The starting design is a nanobody directed at a death domain-containing protein from Oncorhynchus.

Target: MDSSMYLYDVPPVLMEKFCKIIDSGDDSLGWRGLAARIVPSWTEVRRAERLEAIGKSPTRELIWSWAQQNKTVGDLVKVLEDMAHGRLLVMS

Starting nanobody: DVQLQESGGGLVQAGGSLRLSCAASGSSVEYILVGWWRQAPGKEREFVARILIDDFTSLADSVKGRFTISIDSAENTLALQMNRLKPEDTAVYYCFALGGGAYWGQGTQVTVSS

Predicted structure:
């Protein structure tokens, strides 16, 4: 599989693994870090908080909404690398 | 805390091969992104290869066809097979893992002589 695959085409078992890891991650490396980069408004952050409170995956909701904009695996990798920005970049 | 440890670096003549390995200690956390970055003297750290969610493999254009990234499930290690090495591949190679947190290894020196 390659980075040009649309997110809505990613096999469900892989997407579930991704969501589980991000849902349990640290604030900046978890679903809130993801939301800060892929959703435009605080209203969507509050919606994700409600889902979490009732036992549902905030990451699944965020990714589903973002995938409707024809986003790809490559787009997701760029977001993940940006979330880890200070830990990926070592300035000489 | 998770620690990543690289091994397999060294000195090799151009055209040669090396295999790097990266092992994690103290972690039961699944990773979403694992990979290799490298840094040559006086240059910025650059991407070499990564695996996303154990399936989506990417390599930098400069190493495609020469390097292979894989997960060794028996050893539970990330590997980088480097073939047809060139002097321009000379760098410190760093292992990186993202999942629950973000972790770098200490680096392993690869030196390719002409």
């Amino acid at each position: 599989m390659d980075s040009s695959m649309y997110l809505y085409d990613v096999p469900p078992v892989l997407m579930e693994k991704f969501c589980k890891i991000i849902d349990s991650g640290d604030d900046s490396l978890g679903w809130r870090g993801l939301a800060a980069r892929i959703v435009p408004s605080w209203t969507e952050v509050r919606r994700a908080e409600r889902l979490e409170a009732i036992g549902k995956s905030p990451t699944r909701e965020l990714i589903w909404s973002w995938a409707q904009q024809n986003k790809t695996v490559g787009d997701l990798v760029k977001v993940l690398e940006d979330m880890a920005h200070g830990r990926l970049l070592v300035m000489s | 805390d998770v620690q990543l440890q690289e091994s397999g670096g060294g000195l090799v003549q151009a055209g040669g091969s090396l295999r790097l390995s990266c092992a994690a200690s103290g972690s039961s956390v699944e990773y979403i992104l694992v990979g290799w970055w490298r840094q040559a003297p006086g240059k910025e750290r650059e991407f070499v290869a990564r695996i996303l969610i154990d399936d989506f493999t990417s390599l930098a254009d400069s190493v495609k066809g020469r390097f292979t990234i894989s997960i060794d499930s028996a050893e539970n290690t990330l590997a980088l097979q480097m073939n047809r090495l060139k002097p321009e591949d000379t760098a410190v190679y760093y292992c990186f893992a993202l999942g629950g947190g973000a972790y770098w290894g200490q680096g392993t020196q690869v030196t390719v002589s002409s």

Residues are numbered sequentially along each chain, not by an antibody scheme. The nanobody lies across a largely hydrophobic, helical surface. Its CDR1 meets target F18, I21 and I22, while CDR2 reaches from the N-terminus to L14, F18, V73 and V77. CDR3 and nearby framework cover L29, L80, R87 and L88. Binder R50 and D54 form salt bridges with target E81 and K17.

All structures and binding effects here are computed, not measured, and may be mistaken. Each design makes replacements in the parent, the best sequence up to that point.

## Design 1: L52F

Binder L52, in CDR2, rests against target V77. Claim: L52F is predicted to bind better than the parent. Agree or disagree?

Prediction: Agree, it binds better and becomes the parent. F52 reaches target F18, V73, L76, V77 and L80, so the ring probably fills a hydrophobic hollow that leucine leaves partly empty. Hydrogen bonds also appear from binder S58 to target S3, and between the backbones of binder G100 and target D26.

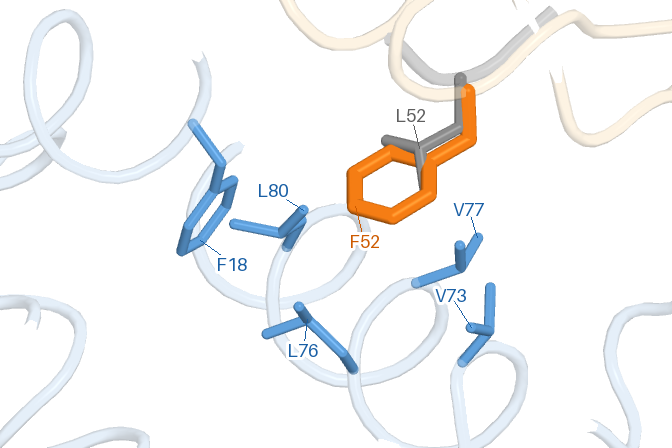
L52F beside target F18, V73, L76, V77 and L80, with the old side chain gray, the new one orange and target residues blue. Dashes in these pictures mark polar contacts in a single prediction; the discussion ignores those that don't recur across predictions.

## Design 2: G100N

Binder G100, in CDR3, makes that backbone bond to target D26. Is G100N a good or bad idea for binding?

Prediction: Neither, really; binding holds steady and the parent stays. N100 only grazes target I21, S24, G25 and D26. The hydrogen bond goes, suggesting that it contributes little.

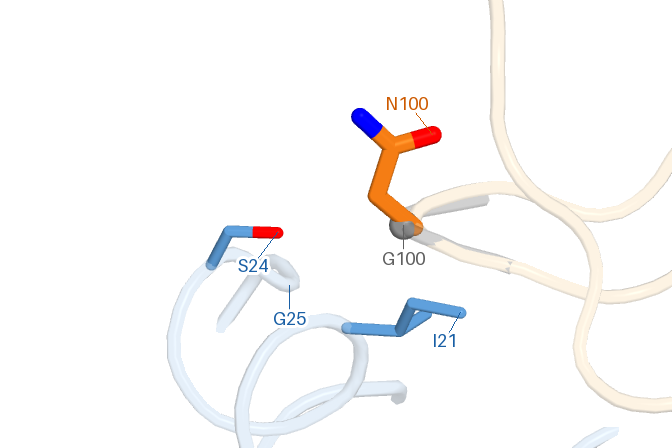
G100N near target I21, S24 and G25.

## Design 3: G99Y

Binder G99, also in CDR3, just brushes target I21. Is G99Y likely to strengthen binding?

Prediction: No, it probably weakens it, so glycine stays. Y99 finds no lasting partner, and binder I32 loses a contact with target L80. A side chain here may disturb the loop or its neighbours.

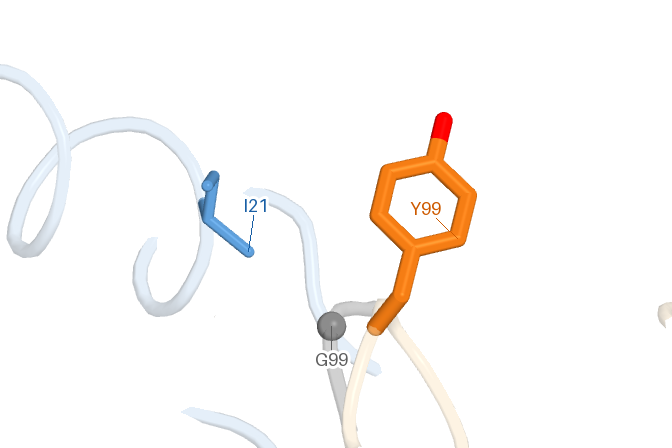
G99Y near target I21.

## Design 4: I32K

Binder I32, in CDR1, nestles among target F18, I21, I22 and L80. Is I32K worth pursuing for binding?

Prediction: No, it binds far worse and is dropped. The complex cannot be placed reliably, so its contacts are unknown. Burying a charge among these nonpolar side chains is probably too costly.

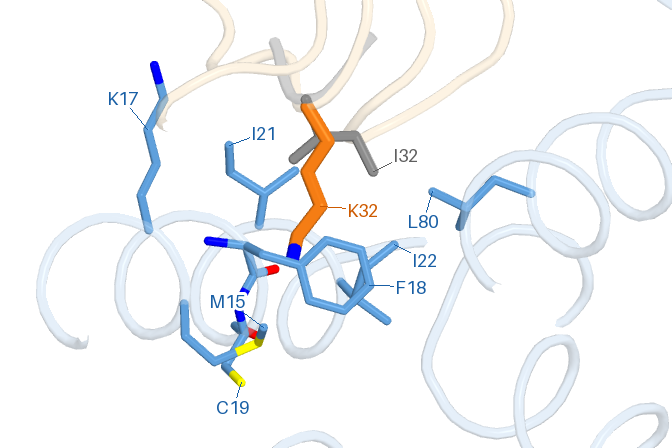
I32K laid onto the parent's pose, among target residues including F18, I21, I22 and L80.

## Design 5: I53F

Binder I53, in CDR2, leans on target L14 and F18. Does I53F favour binding or disfavour it?

Prediction: It disfavours it and is set aside. F53 keeps both partners, but binder F52 loses target F18, F56 loses V10, and S58 loses its bond to S3. The larger ring seems to crowd its neighbours out of position.

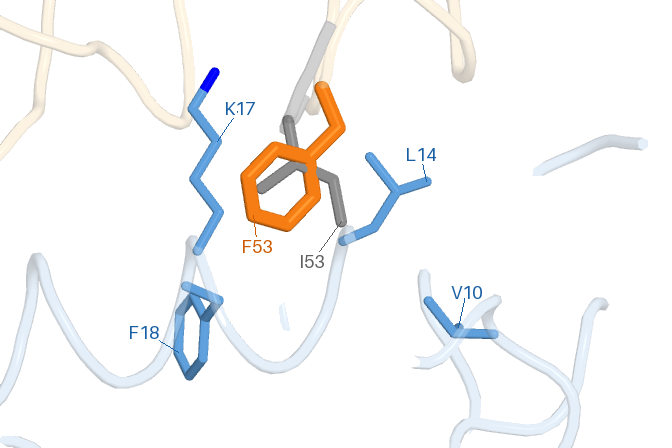
I53F beside target V10, L14, K17 and F18.

## Design 6: G100P

The parent's G100 bonds to target D26 through its backbone. Claim: G100P is the better predicted binder. Agree or disagree?

Prediction: Disagree; it is about equal, and the parent stands. P100 gives up the bond and settles against target I21. Tolerance of rigid proline suggests that glycine's flexibility is unnecessary here.

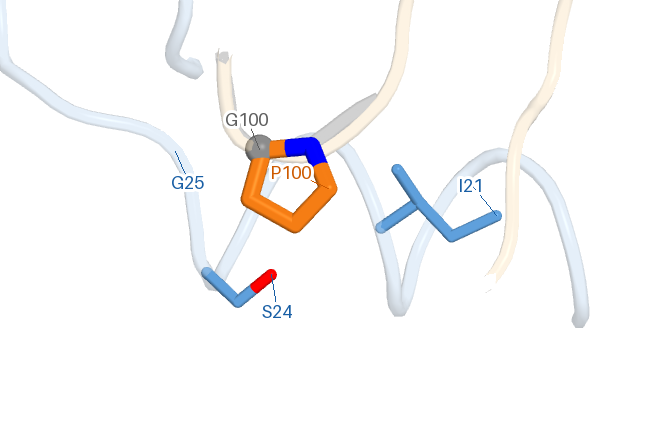
G100P near target I21, S24 and G25.

## Design 7: F52I

Binder F52 sits among target F18, V73, L76, V77 and L80. For binding, is F52I a good idea or a bad one?

Prediction: A bad one; binding drops sharply and F52 stays. I52 reaches only V77. Binder I32 also loses target L80, R50 loses V77, and F56 loses M5. Like leucine, isoleucine appears too small for the hollow.

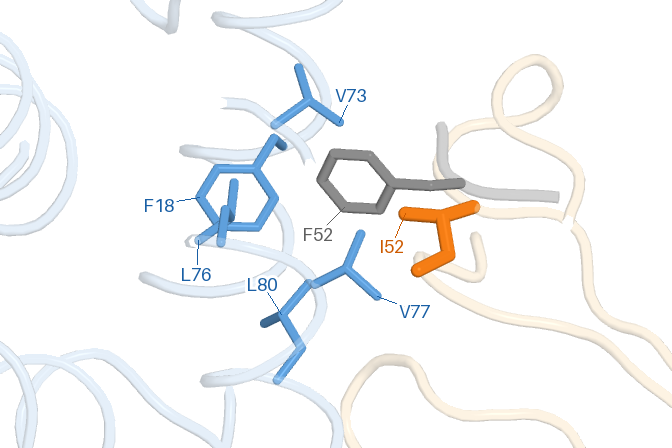
F52I beside target F18, V73, L76, V77 and L80.

## Design 8: F52Y

Tyrosine adds a hydroxyl to the same binder ring, which touches target F18, V73, L76, V77 and L80. Is F52Y likely to strengthen binding?

Prediction: No, it probably weakens it greatly, and it is discarded. No dependable arrangement of the complex emerges. The hollow may offer the hydroxyl neither room nor a hydrogen-bond partner.

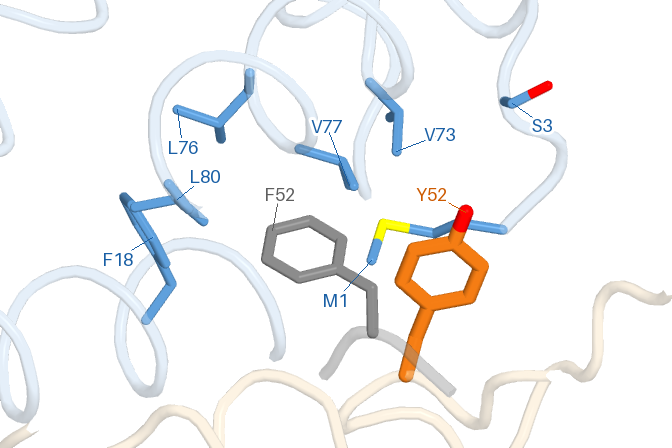
F52Y with target residues including F18, V73, L76, V77 and L80.

## Design 9: D55A

Binder D55, in CDR2, touches target M1 and L14 and forms a backbone hydrogen bond with M1. Is D55A worth pursuing for binding?

Prediction: Yes, it binds better and becomes the parent. A55 keeps only the backbone bond, and binder S58 loses its bond to target S3. Lost contacts do not explain a gain, but removing a charge from nonpolar surroundings might.

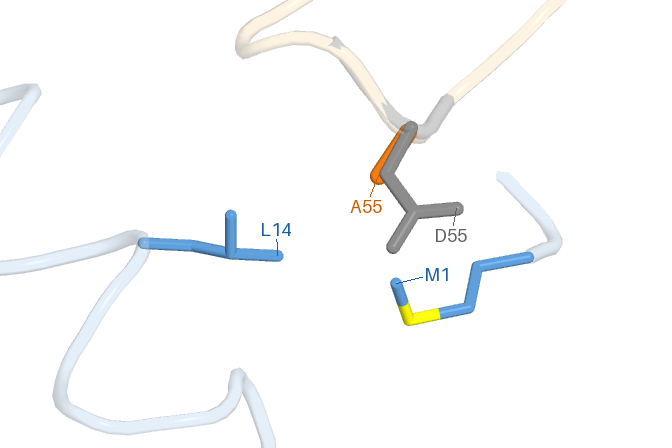
D55A beside target M1 and L14.

## Design 10: F56I

Binder F56, in CDR2, contacts target M1, D2, M5, V10 and V73. Does F56I favour binding or disfavour it?

Prediction: It disfavours it, so F56 remains. I56 misses M5 and V10. Binder A55 and W104 lose their bonds to the backbones of target M1 and R87, and F96 loses L88. The broad ring probably braces the target's N-terminal stretch, steadying the wider interface.

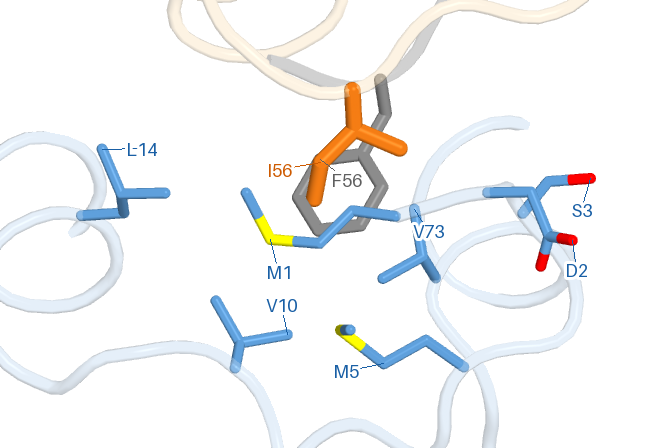
F56I among target residues including M1, D2, M5, V10 and V73.

## Design 11: Y31F and I32V

In CDR1, binder Y31 skims target K17 and I21, while I32 contacts F18, I21, I22 and L80. Claim: Y31F with I32V is predicted to outbind the parent. Agree or disagree?

Prediction: Agree, it binds better, and both replacements carry forward. F31 skims the same residues, and V32 keeps all its predecessor's partners except L80. The contacts do not account for the gain, and neither replacement can be credited alone.

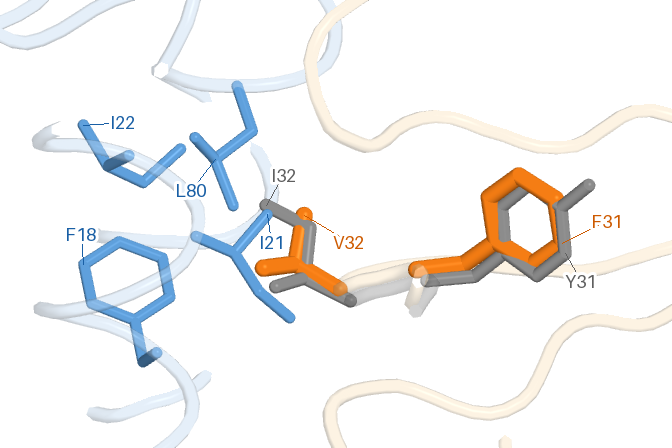
Y31F and I32V, with target F18, I21, I22 and L80.

## Design 12: E30D and T57V

Binder E30, in CDR1, lies against target I21, and T57, in CDR2, grazes M1 and S3. Are E30D and T57V together a good or bad idea for binding?

Prediction: Neither; binding holds steady and the pair is not adopted. D30 still meets I21, while V57 grazes only M1. The interface changes little, which may be why.

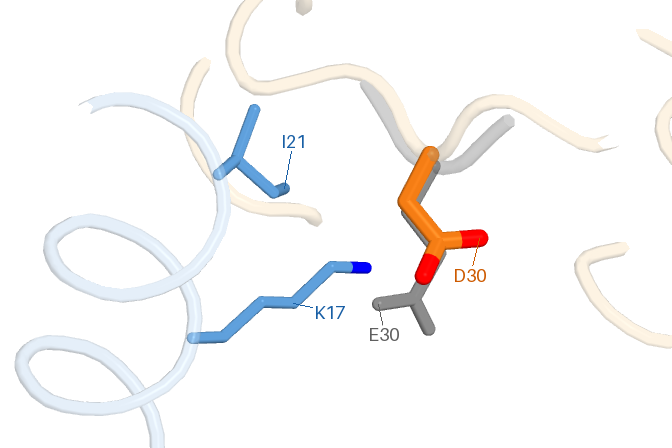
E30D beside target K17 and I21.

## Design 13: G99I

Binder G99 still has only a glancing contact with target I21. Is G99I likely to strengthen binding?

Prediction: No, it probably weakens it, and the parent is kept. I99 comes no more firmly onto I21, while binder E30 loses I21 and V32 loses target I22. As with tyrosine, added bulk seems to unsettle CDR1.

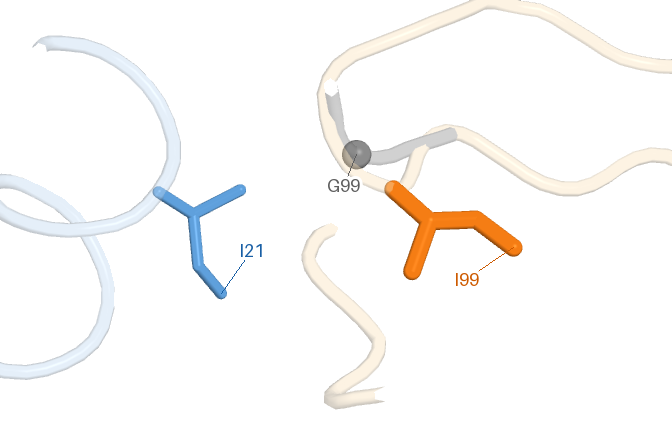
G99I near target I21.

## Design 14: I53L

Binder I53 rests on target L14 and F18. Is I53L worth pursuing for binding?

Prediction: Not for binding, which is about unchanged, so I53 stays. L53 keeps both partners. Binder G100 forms the backbone bond to target D26, while V32 loses I22. Unlike phenylalanine, a side chain of isoleucine's size seems to fit.

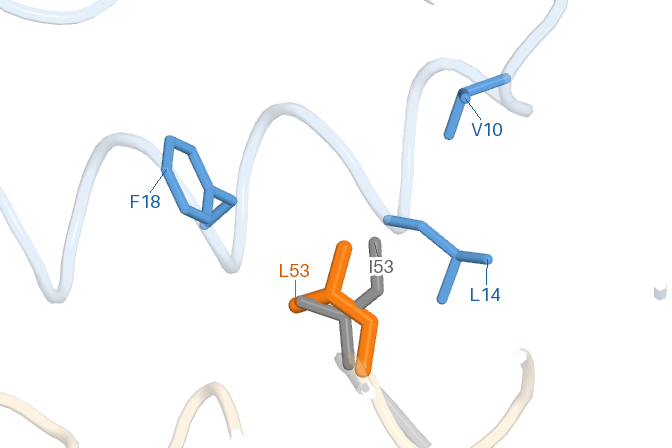
I53L beside target V10, L14 and F18.

## Design 15: E30D

Binder E30 touches target I21. Does E30D on its own favour binding or disfavour it?

Prediction: Neither, it seems, and the parent stands. D30 preserves the contact and the charge, so glutamate's extra length appears unimportant.

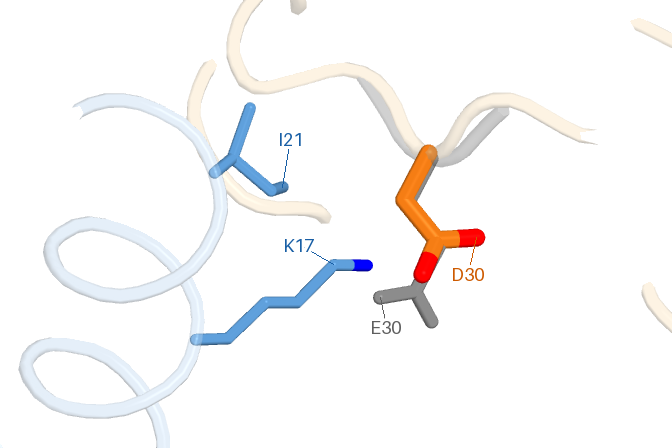
E30D beside target K17 and I21.

## Design 16: G100R

In this parent, binder G100 lightly brushes target I21, G25 and D26. Claim: G100R is expected to bind better. Agree or disagree?

Prediction: Disagree; it is about equal and is not kept. R100 lies against G25 but forms no salt bridge with D26. Given the asparagine and proline results, this position probably sits at a forgiving edge.

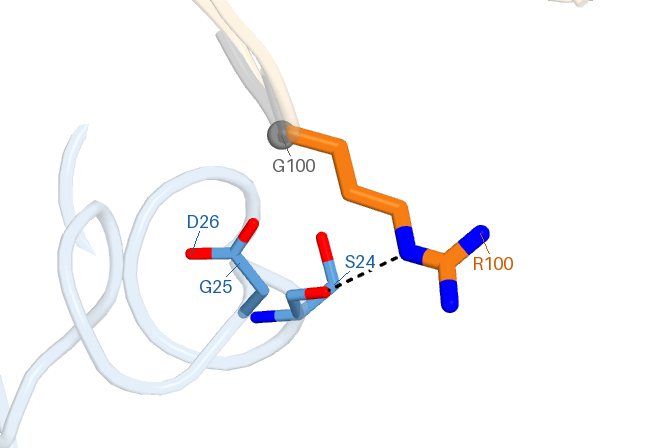
G100R near target S24, G25 and D26.

## Design 17: V29L and E30D

In CDR1, binder V29 has no consistent target partner, and E30 meets target I21. Is V29L with E30D a good or bad idea for binding?

Prediction: Neither, really; binding holds steady and the parent remains. D30 keeps I21, and L29 gains no lasting contact, so its extra bulk probably lies outside the interface.

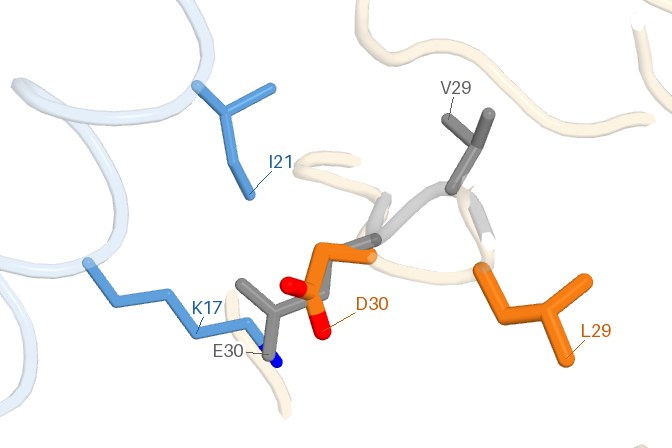
V29L and E30D, with target K17 and I21.

## Design 18: S58T

Binder S58, in CDR2, has no stable hold on the target in this parent. Is S58T likely to strengthen binding?

Prediction: No, it is probably neutral, and serine stays. T58 hydrogen-bonds to target S3, but binder W37 loses L88 and W104 loses its packing against R87. These changes may cancel, or simply matter little.

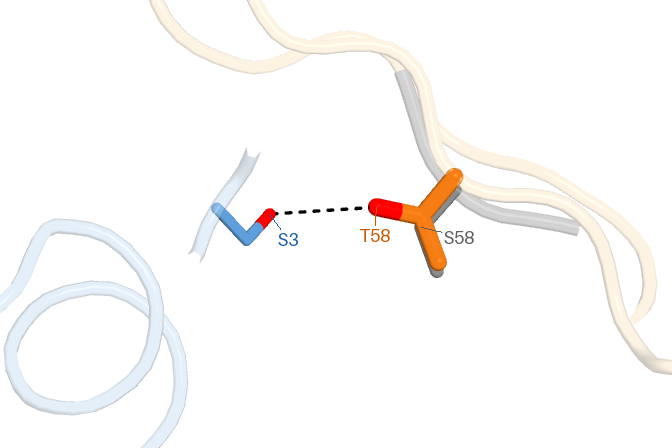
S58T beside target S3.

## What the target wants

The best design overall is design 11, carrying Y31F, I32V, L52F and D55A. It is predicted to bind far better than the start, with a confidently modelled interface.

Final nanobody: DVQLQESGGGLVQAGGSLRLSCAASGSSVEFVLVGWWRQAPGKEREFVARIFIDAFTSLADSVKGRFTISIDSAENTLALQMNRLKPEDTAVYYCFALGGGAYWGQGTQVTVSS

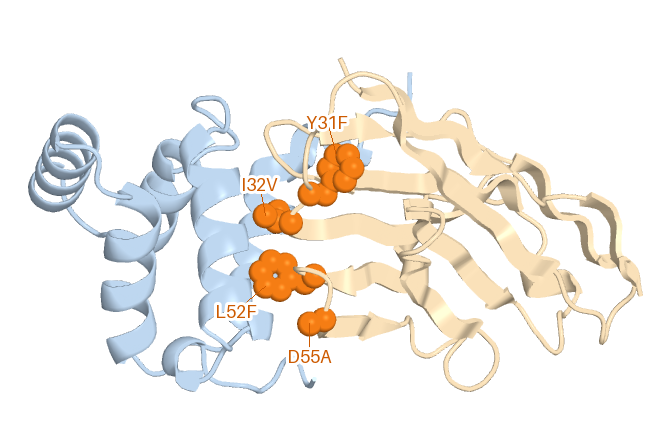
The final complex, with the target pale blue, the binder pale orange and side chains that differ from the start as orange spheres.

The predictions favour a closely fitted hydrophobic core. Binder position 52 wants phenylalanine among target F18, V73, L76, V77 and L80, and position 56 prefers it to isoleucine against the N-terminal stretch and V73. Position 32 suits valine or isoleucine against F18, I21 and I22, and position 53 suits isoleucine or leucine against L14 and F18. Alanine is favoured over aspartate at 55.

The final model also retains the salt bridges from binder R50 and D54 to target E81 and K17. Binder L98 covers target L29 and L80, while W37, F96, A102 and W104 gather around R87 and L88. None of these is replaced, so their importance is untested.

The predictions argue against lysine at 32, a hydroxyl or a smaller aliphatic side chain at 52, a ring at 53, and bulk in place of G99. The replacements tried at 29, 30, 57, 58 and 100 make little predicted difference, even when they add a contact.